Redesigning a minibinder against a DUF5615 protein

The target is a DUF5615 domain-containing protein from an Acidimicrobiales bacterium. The binding site is a largely hydrophobic surface formed by a helix, nearby strands and loops, with acidic residues at one edge.

Target sequence, which may be one domain of the protein: MRWLLDEMLPRAAVDALNDRGHEAVSAVGIDMRGASDDTVYATAVEQSRIVVTEDEDDFERVLMQAFAAGGPVVPIVVVRKARFGRGGSMPYRLAEALDRWSVENPEPFVGAHYLRGAE

Starting minibinder, 76 residues: SSWAYELRDVFNNLMKRFEKFKRRIEEEGSDEEDEEAKRKLEELMAEYERKEAEGASDAELRQILVKIMKIVFRKQ

Predicted complex (target, then binder):
């Protein structure tokens, strides 16, 4: 899948996704550090990328605004980093969960999704 | 974009999420806010079906779907 990980998410998760055969970028890695969520979402739409974020409320707002305007939209996947453990394993476990989610959702609904962590 | 969609498919997915919400409150119990959300979602789902059958505009149908999304996303 094609992904855009929000700046709050670790770069190592992008690398782990790409090692699994995905096309992931980080907002930081495309010079979008400090960009508004509106700008990040618009870029994701332009590049046909699923957004991965911890900021549920803001990305739901921009998704619904784009939808209401009749525009193109992309899915968002809401994550909580704390659900994927601590330290160096967290980015790897997050990437594994996103990879599994993509297998289970090959054509995801153009809306908000909530990623379950490992227990 | 590569994420093409039809409004009927968006509605059907929101209906599936509403069915999951109903099952959850049946199993775990509901409060007054949950019962109000359930009643409002039933009204909005019925409004969508009626407006679609009447040939309502794309914009009007999208407004109904956004109202549904606002409730459904809060109840995930």
């Amino acid at each position: 899948m094609r992904w855009l990980l929000d700046e709050m998410l670790p770069r190592a998760a992008v690398d782990a996704l790409n090692d699994r055969g995905h096309e992931a970028v980080s907002a930081v890695g495309i010079d979008m550090r400090g960009a508004s969520d509106d700008t990040v979402y618009a870029t994701a739409v332009e590049q046909s990328r699923i957004v991965v974020t911890e900021d549920e409320d803001d990305f739901e707002r921009v998704l619904m605004q784009a939808f209401a305007a009749g525009g193109p939209v992309v899915p968002i996947v809401v994550v909580r980093k704390a659900r994927f453990g601590r330290g160096g394993s967290m980015p790897y476990r997050l990437a594994e969960a996103l990879d599994r989610w993509s297998v289970e959702n090959p054509e995801p609904f153009v809306g908000a999704h909530y990623l379950r962590g490992a227990e | 974009s590569s994420w093409a969609y039809e409004l009927r498919d968006v509605f059907n997915n929101l209906m599936k999420r509403f069915e999951k919400f109903k099952r959850r409150i049946e199993e775990e119990g509901s409060d007054e806010e949950d019962e109000e959300a359930k009643r409002k979602l039933e009204e909005l789902m019925a409004e969508y079906e009626r407006k679609e059958a009447e040939g309502a505009s794309d914009a009007e149908l999208r407004q109904i779907l956004v109202k549904i999304m606002k409730i459904v996303f809060r109840k995930q």

The binder's N-terminal loop lays W3 against target I50, V74, P75, P108 and V110. Its first helix covers target F109, while its third runs along target E60, M64, F67 and A68. Target F67 sits in the middle, surrounded by side chains from the loop and both helices.

Each round applies substitutions to the working design, meaning the best binder so far. All structures and outcomes here come from computation, and none reflects a measured affinity.

1. N13D+L65A is predicted to be neutral. In the binder's first helix, D13 still rests against target F109, and in the third, the smaller A65 still reaches target F67. Keeping those contacts may be why the pair is tolerated, but neither substitution is carried forward.

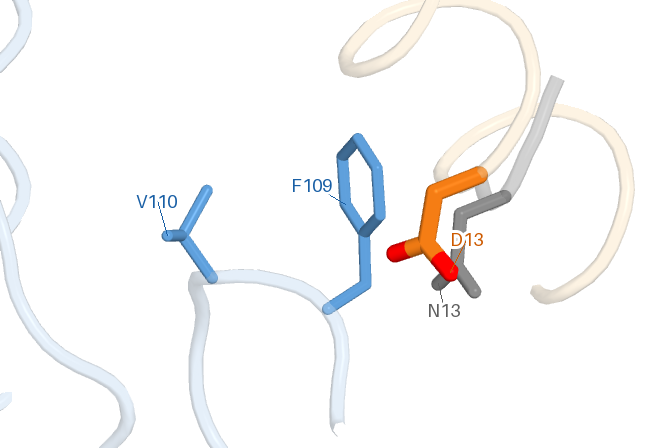
N13D beside target F109 and V110, with the old side chain in gray, the new one in orange and target residues in blue. The close-ups each come from a single predicted structure, whose polar contacts are dashed; the discussion ignores those that don't recur across predictions.

2. With Y5E+R62L, the modelled interface deteriorates sharply. Binder Y5 and R62 normally both lie against target F67 and hydrogen-bond to the target backbone, at G71 and F67 respectively. The variant cannot be placed reliably, so its contacts are unknown. Losing an aromatic ring and arginine's hydrogen-bond donors together is a plausible cause.

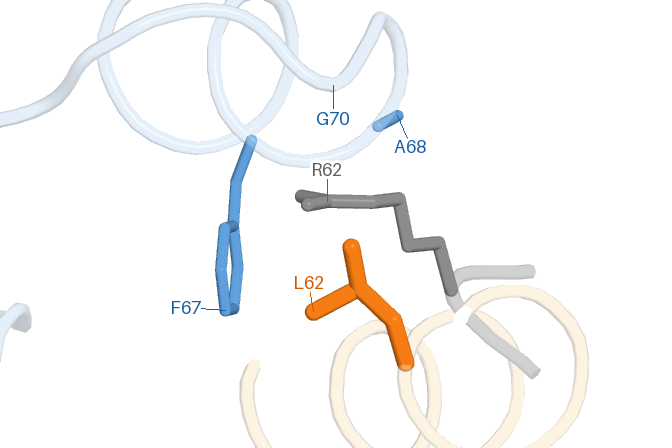
R62L near target F67, A68 and G70.

3. S1L+L65A+F73L is predicted to be strongly deleterious. At the binder's tip, L1 gains contacts with target R2 and S48, and A65 stays on target F67. In the third helix, however, F73 spans target E60, M64 and A112, whereas leucine reaches only A112. Since L65A is tolerated in round 1, the lost ring is the likeliest culprit.

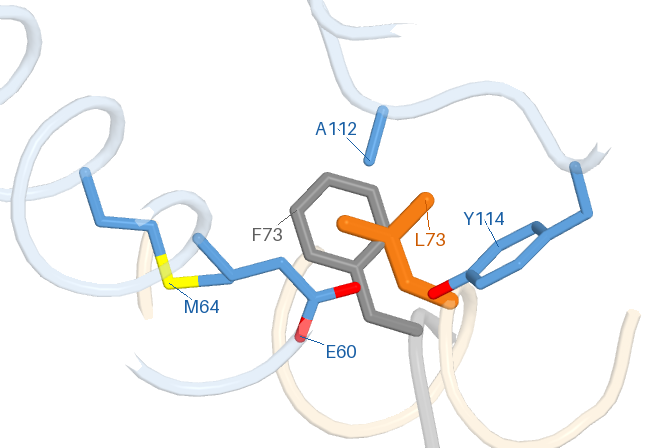
F73L among target E60, M64, A112 and Y114.

4. R62T+K70E is predicted to diminish binding greatly. Binder T62 still touches target F67 but gives up the backbone hydrogen bond and the contact with target G70. Binder E70 only grazes target M64, where lysine's long hydrocarbon stem had rested, and the binder shifts position. Both replacements may simply be too short.

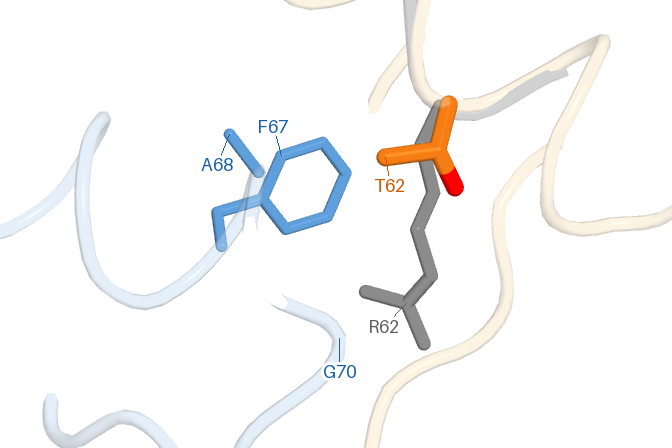
R62T alongside target F67, A68 and G70.

5. Under L14V+F73L+Q76F, the modelled interface deteriorates badly. Shortening binder L14 takes it off target F109, L73 keeps target E60 and M64 but misses A112, and the C-terminal F76 loses glutamine's contact with target Y114. Packing thins at several places, so no single substitution can take the blame.

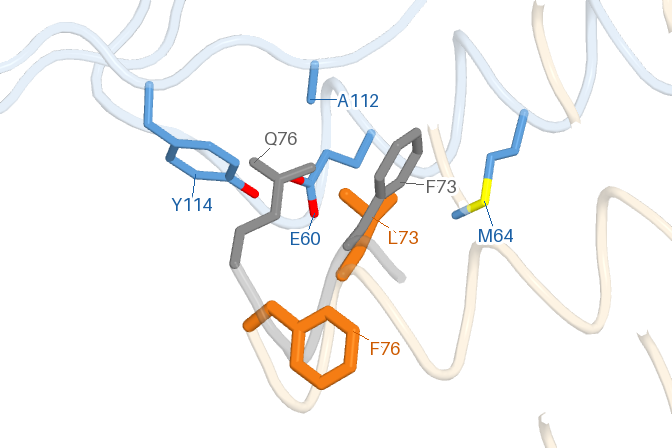
F73L and Q76F with target E60, M64, A112 and Y114.

6. R17K+R62Q+K70S is predicted to be highly deleterious. In the first helix, K17 loses arginine's contact with target F109 and its hydrogen bond to the target A112 backbone. Binder Q62 preserves the bond to target F67 but not the contact with G70, and binder S70 scarcely reaches target M64. That surviving bond apparently cannot offset the surrounding losses.

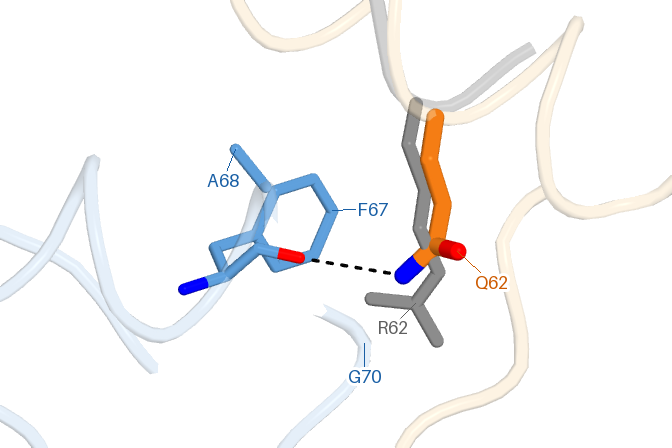
R62Q next to target F67, A68 and G70.

7. R62I+L65Y+Q76W is predicted to diminish binding severely. No dependable bound structure emerges, leaving only chemistry to reason from. Isoleucine cannot reproduce arginine's hydrogen bond to target F67, while the larger rings may fit poorly where binder L65 meets target F67 and binder Q76 meets target Y114.

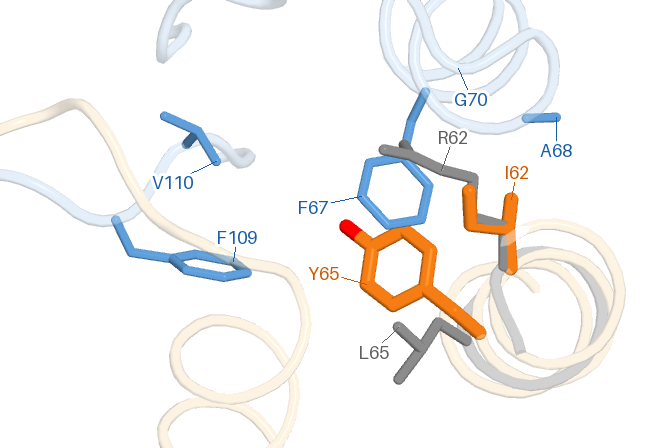
R62I and L65Y laid onto the working design's pose, near target F67, G70 and F109.

8. With R62F+L65Y, the modelled interface deteriorates steeply, and the binder's placement is uncertain. Both original side chains sit against target F67. Surrounding an aromatic residue with more aromatics can be favorable, but here it may cause crowding, and phenylalanine lacks arginine's hydrogen-bond donors.

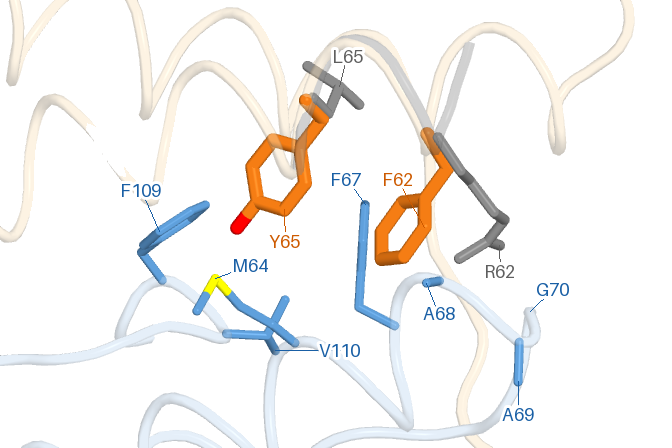
R62F and L65Y overlaid on the working design's pose, with target M64, F67, A68 and F109.

9. Y5R+F73L is predicted to be very deleterious. Binder R5 abandons tyrosine's contacts with target F67, G71, V73 and V110, and L73 merely brushes the target. The binder moves, pulling its W3 off target I50, V74 and P75. This suggests that Y5 helps seat the whole loop, although F73L may contribute.

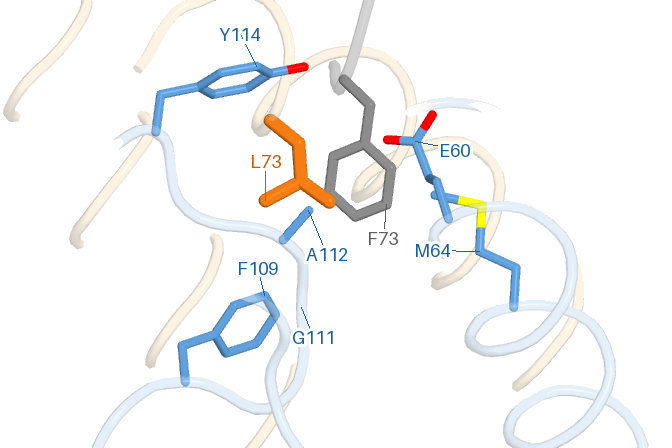
F73L facing target E60, M64, F109, A112 and Y114.

10. R17K+F73R leaves the modelled interface about as good as before, and is not adopted. Binder K17 loses hold of target F109 and A112. Binder R73 leaves target M64 and A112 but forms salt bridges with target D57 and E60. Charge pairing at this acidic edge may compensate for the lost packing.

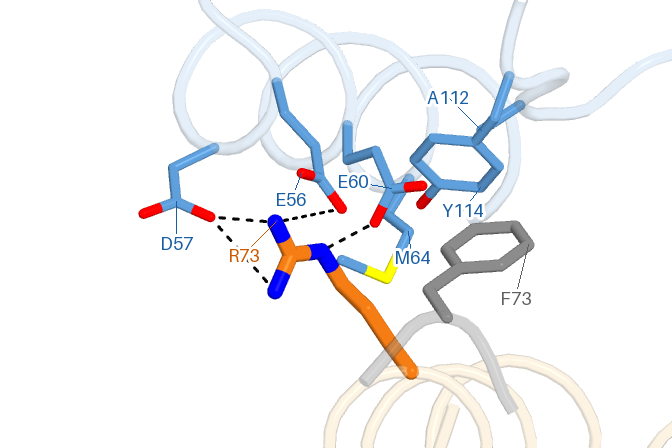
F73R with target E56, D57, E60, M64 and A112.

11. R62Q+Q76E is predicted to diminish binding drastically. The original residues touch target F67 and G70, and target Y114, respectively, but the variant has no trustworthy pose, so contacts cannot explain the result. One possibility is that a more negative binder is a poor match for the site's acidic edge.

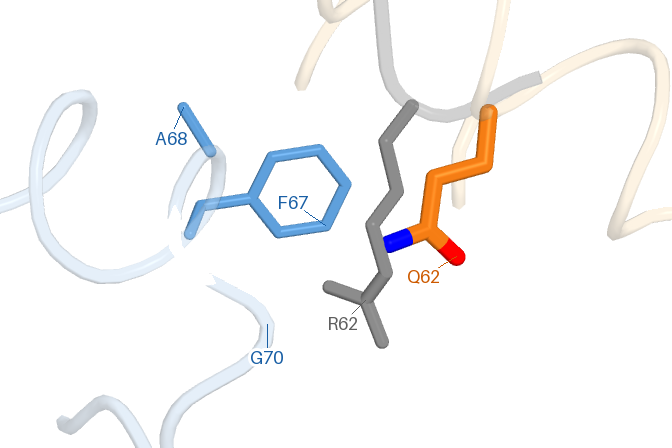
R62Q shown with target F67, A68 and G70.

12. With W3Y+E6N, the modelled interface improves. Binder Y3 touches the same target residues as tryptophan (I50, V74, P75, P108 and V110), while binder position 6 has no lasting contact before or after. The contacts do not explain the gain, which could reflect a better-fitting ring or the removal of a negative charge. Both substitutions enter the working design.

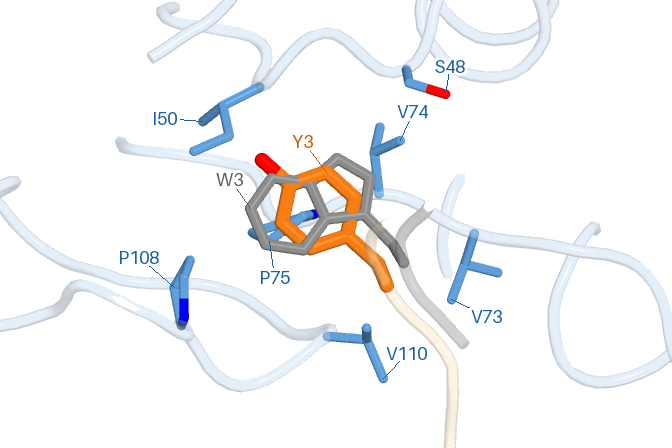
W3Y among target I50, V74, P75, P108 and V110.

13. R17V+Q63I+V66Y is predicted to be strongly deleterious. Neither V17 nor I63 holds a contact with the target. In the third helix, Y66 retains target M64 and A68 but loses F67, and binder Y3, V10 and K70 also shed contacts. Tyrosine may be too bulky for valine's place, loosening its neighbors.

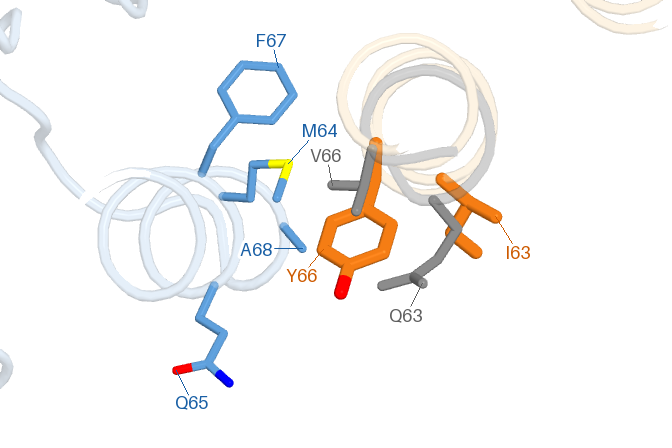
V66Y and Q63I beside target M64, Q65, F67 and A68.

14. S2P+R17L+R23K is predicted to be neutral. Binder P2 settles more closely on target S48, L17 loses arginine's contacts with target F109 and A112, and binder position 23 stays off the interface. As in round 10, the R17 hydrogen bond looks dispensable. The working design is unchanged.

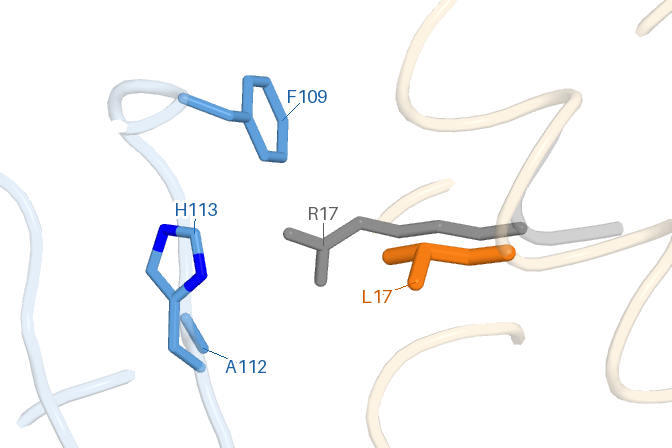
R17L near target F109, A112 and H113.

15. After Y3L+V10A+R62H, the modelled interface deteriorates greatly, with no reliable placement of the binder. Each substitution shrinks an interface side chain: Y3 on the patch around target P75, V10 between target F67 and F109, and R62 on target F67 and G70. Together they probably leave too little complementary surface.

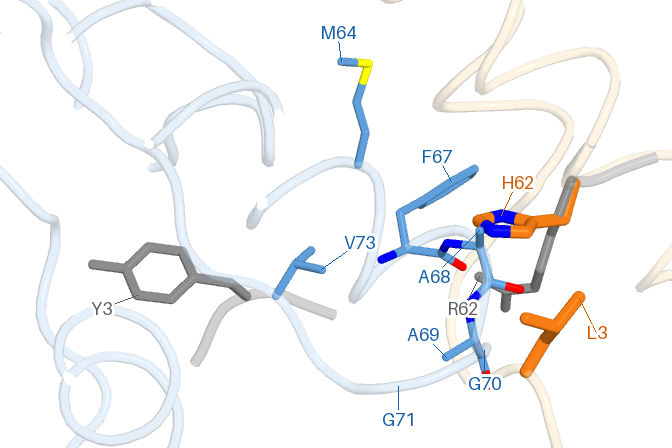
Y3L and R62H laid onto the working design's pose, with target M64, F67, G70 and V73.

16. V10Y+R62W+Q63L is predicted to diminish binding sharply. The complex is too uncertain to show new contacts. Binder Q63 only skims target A68 to begin with, so suspicion falls on V10 and R62, where large rings could crowd target F67 and disrupt the hydrogen bond to its backbone.

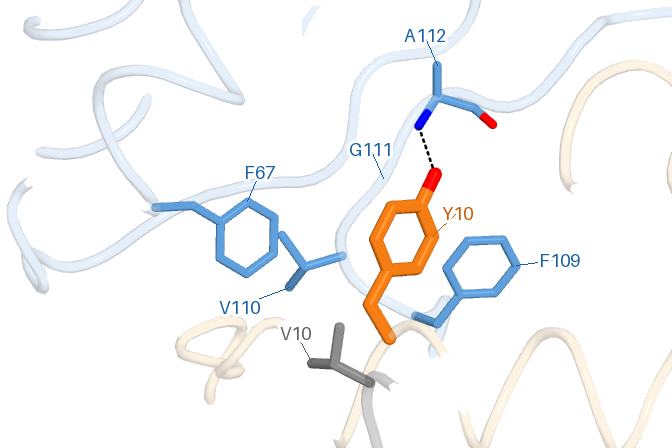
V10Y alongside target F67, F109 and V110.

17. D9Y+F73I is predicted to be severely deleterious. In the first helix, Y9 remains at the fringe of target F109. Binder I73 keeps target E60 and A112 but loses M64 and a backbone hydrogen bond to target Y114. New contacts from binder Y5 do not rescue the design. Like leucine, isoleucine seems a poor stand-in for this ring.

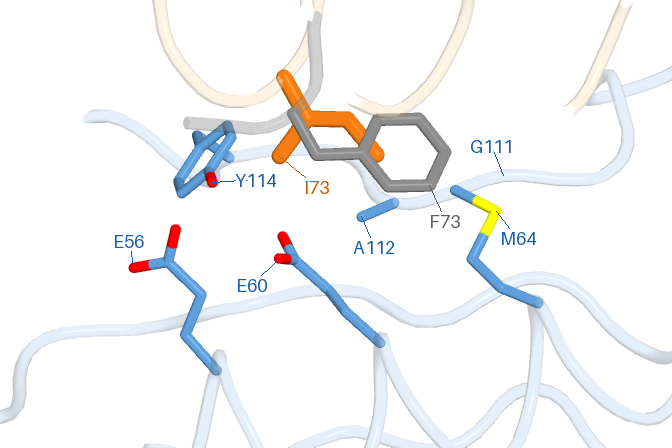
F73I among target E60, M64, A112 and Y114.

18. With Y3M+R17K+K70I, the modelled interface deteriorates. Binder M3 holds target I50 and P75 but lets go of V74, P108 and V110. Binder K17 keeps target F109 without the bond to A112, and binder I70 still meets target M64. The narrower coverage at position 3 is the likeliest cause.

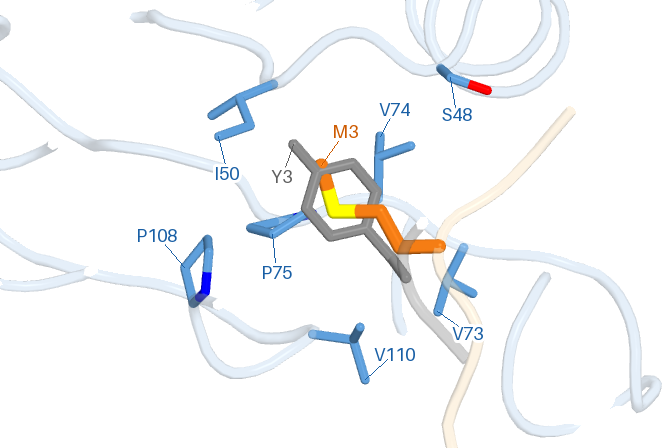
Y3M with target I50, V74, P75, P108 and V110.

19. R17L+M45I+R74K is predicted to boost binding. Binder L17 only grazes target F109, and position 45, in the second helix, stays clear of the target. Binder K74 forms salt bridges with target D57 and E60, where R74 had no stable contact. Nearby, binder F73 gains target G111, and binder Q76 hydrogen-bonds to the target A112 backbone, as R17 used to. The salt bridges are an appealing explanation, though R74K is not tested alone. All three substitutions are kept.

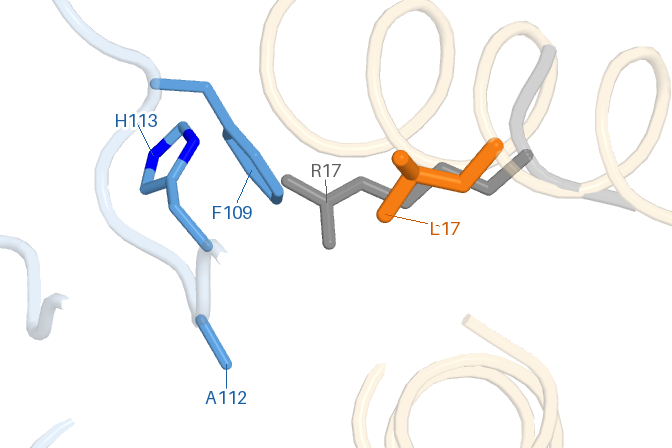
R17L beside target F109, A112 and H113.

The best design overall comes from round 19 and carries W3Y+E6N+R17L+M45I+R74K. Its interface is modelled with confidence and is predicted to be far better than the starting one.

Final sequence: SSYAYNLRDVFNNLMKLFEKFKRRIEEEGSDEEDEEAKRKLEELIAEYERKEAEGASDAELRQILVKIMKIVFKKQ

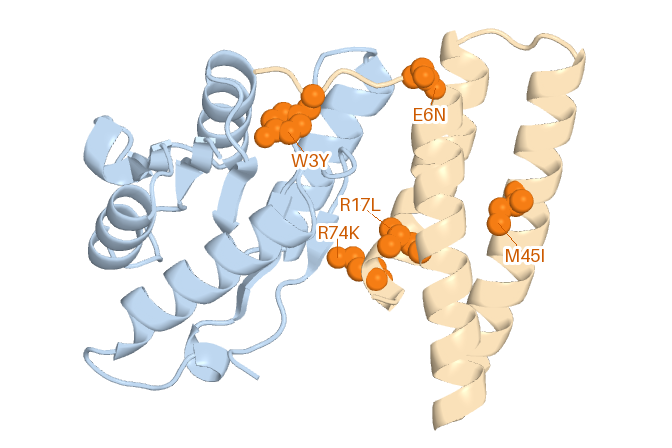
The final complex, with the target in pale blue, the binder in pale orange and side chains that differ from the start as orange spheres.

What does this target want from a binder? Because substitutions always come in groups, the lessons for single positions are inferences. The predictions favor a close hydrophobic collar around target F67 and F109, built from binder Y5, L7, V10, L14, L65, V66 and M69. Beside it they favor arginine at binder position 62, which combines reach with a hydrogen bond to the target backbone: every variant replacing it fares far worse. They also favor an aromatic ring at binder position 3, with tyrosine in the best design, and a long side chain at 70 to reach target M64.

Toward the binder's C-terminus, the predictions favor F73 for packing, Q76 against target A112 and Y114, and a positive charge that reaches target D57 and E60. Binder K74 supplies that charge while keeping the neighboring ring, whereas the variant with R73 only breaks even. Binder position 17 can do without its arginine. The changes to avoid, by these predictions, are charged residues at binder position 5, leucine or isoleucine at 73, and bulky rings at 10, 62, 65 or 66.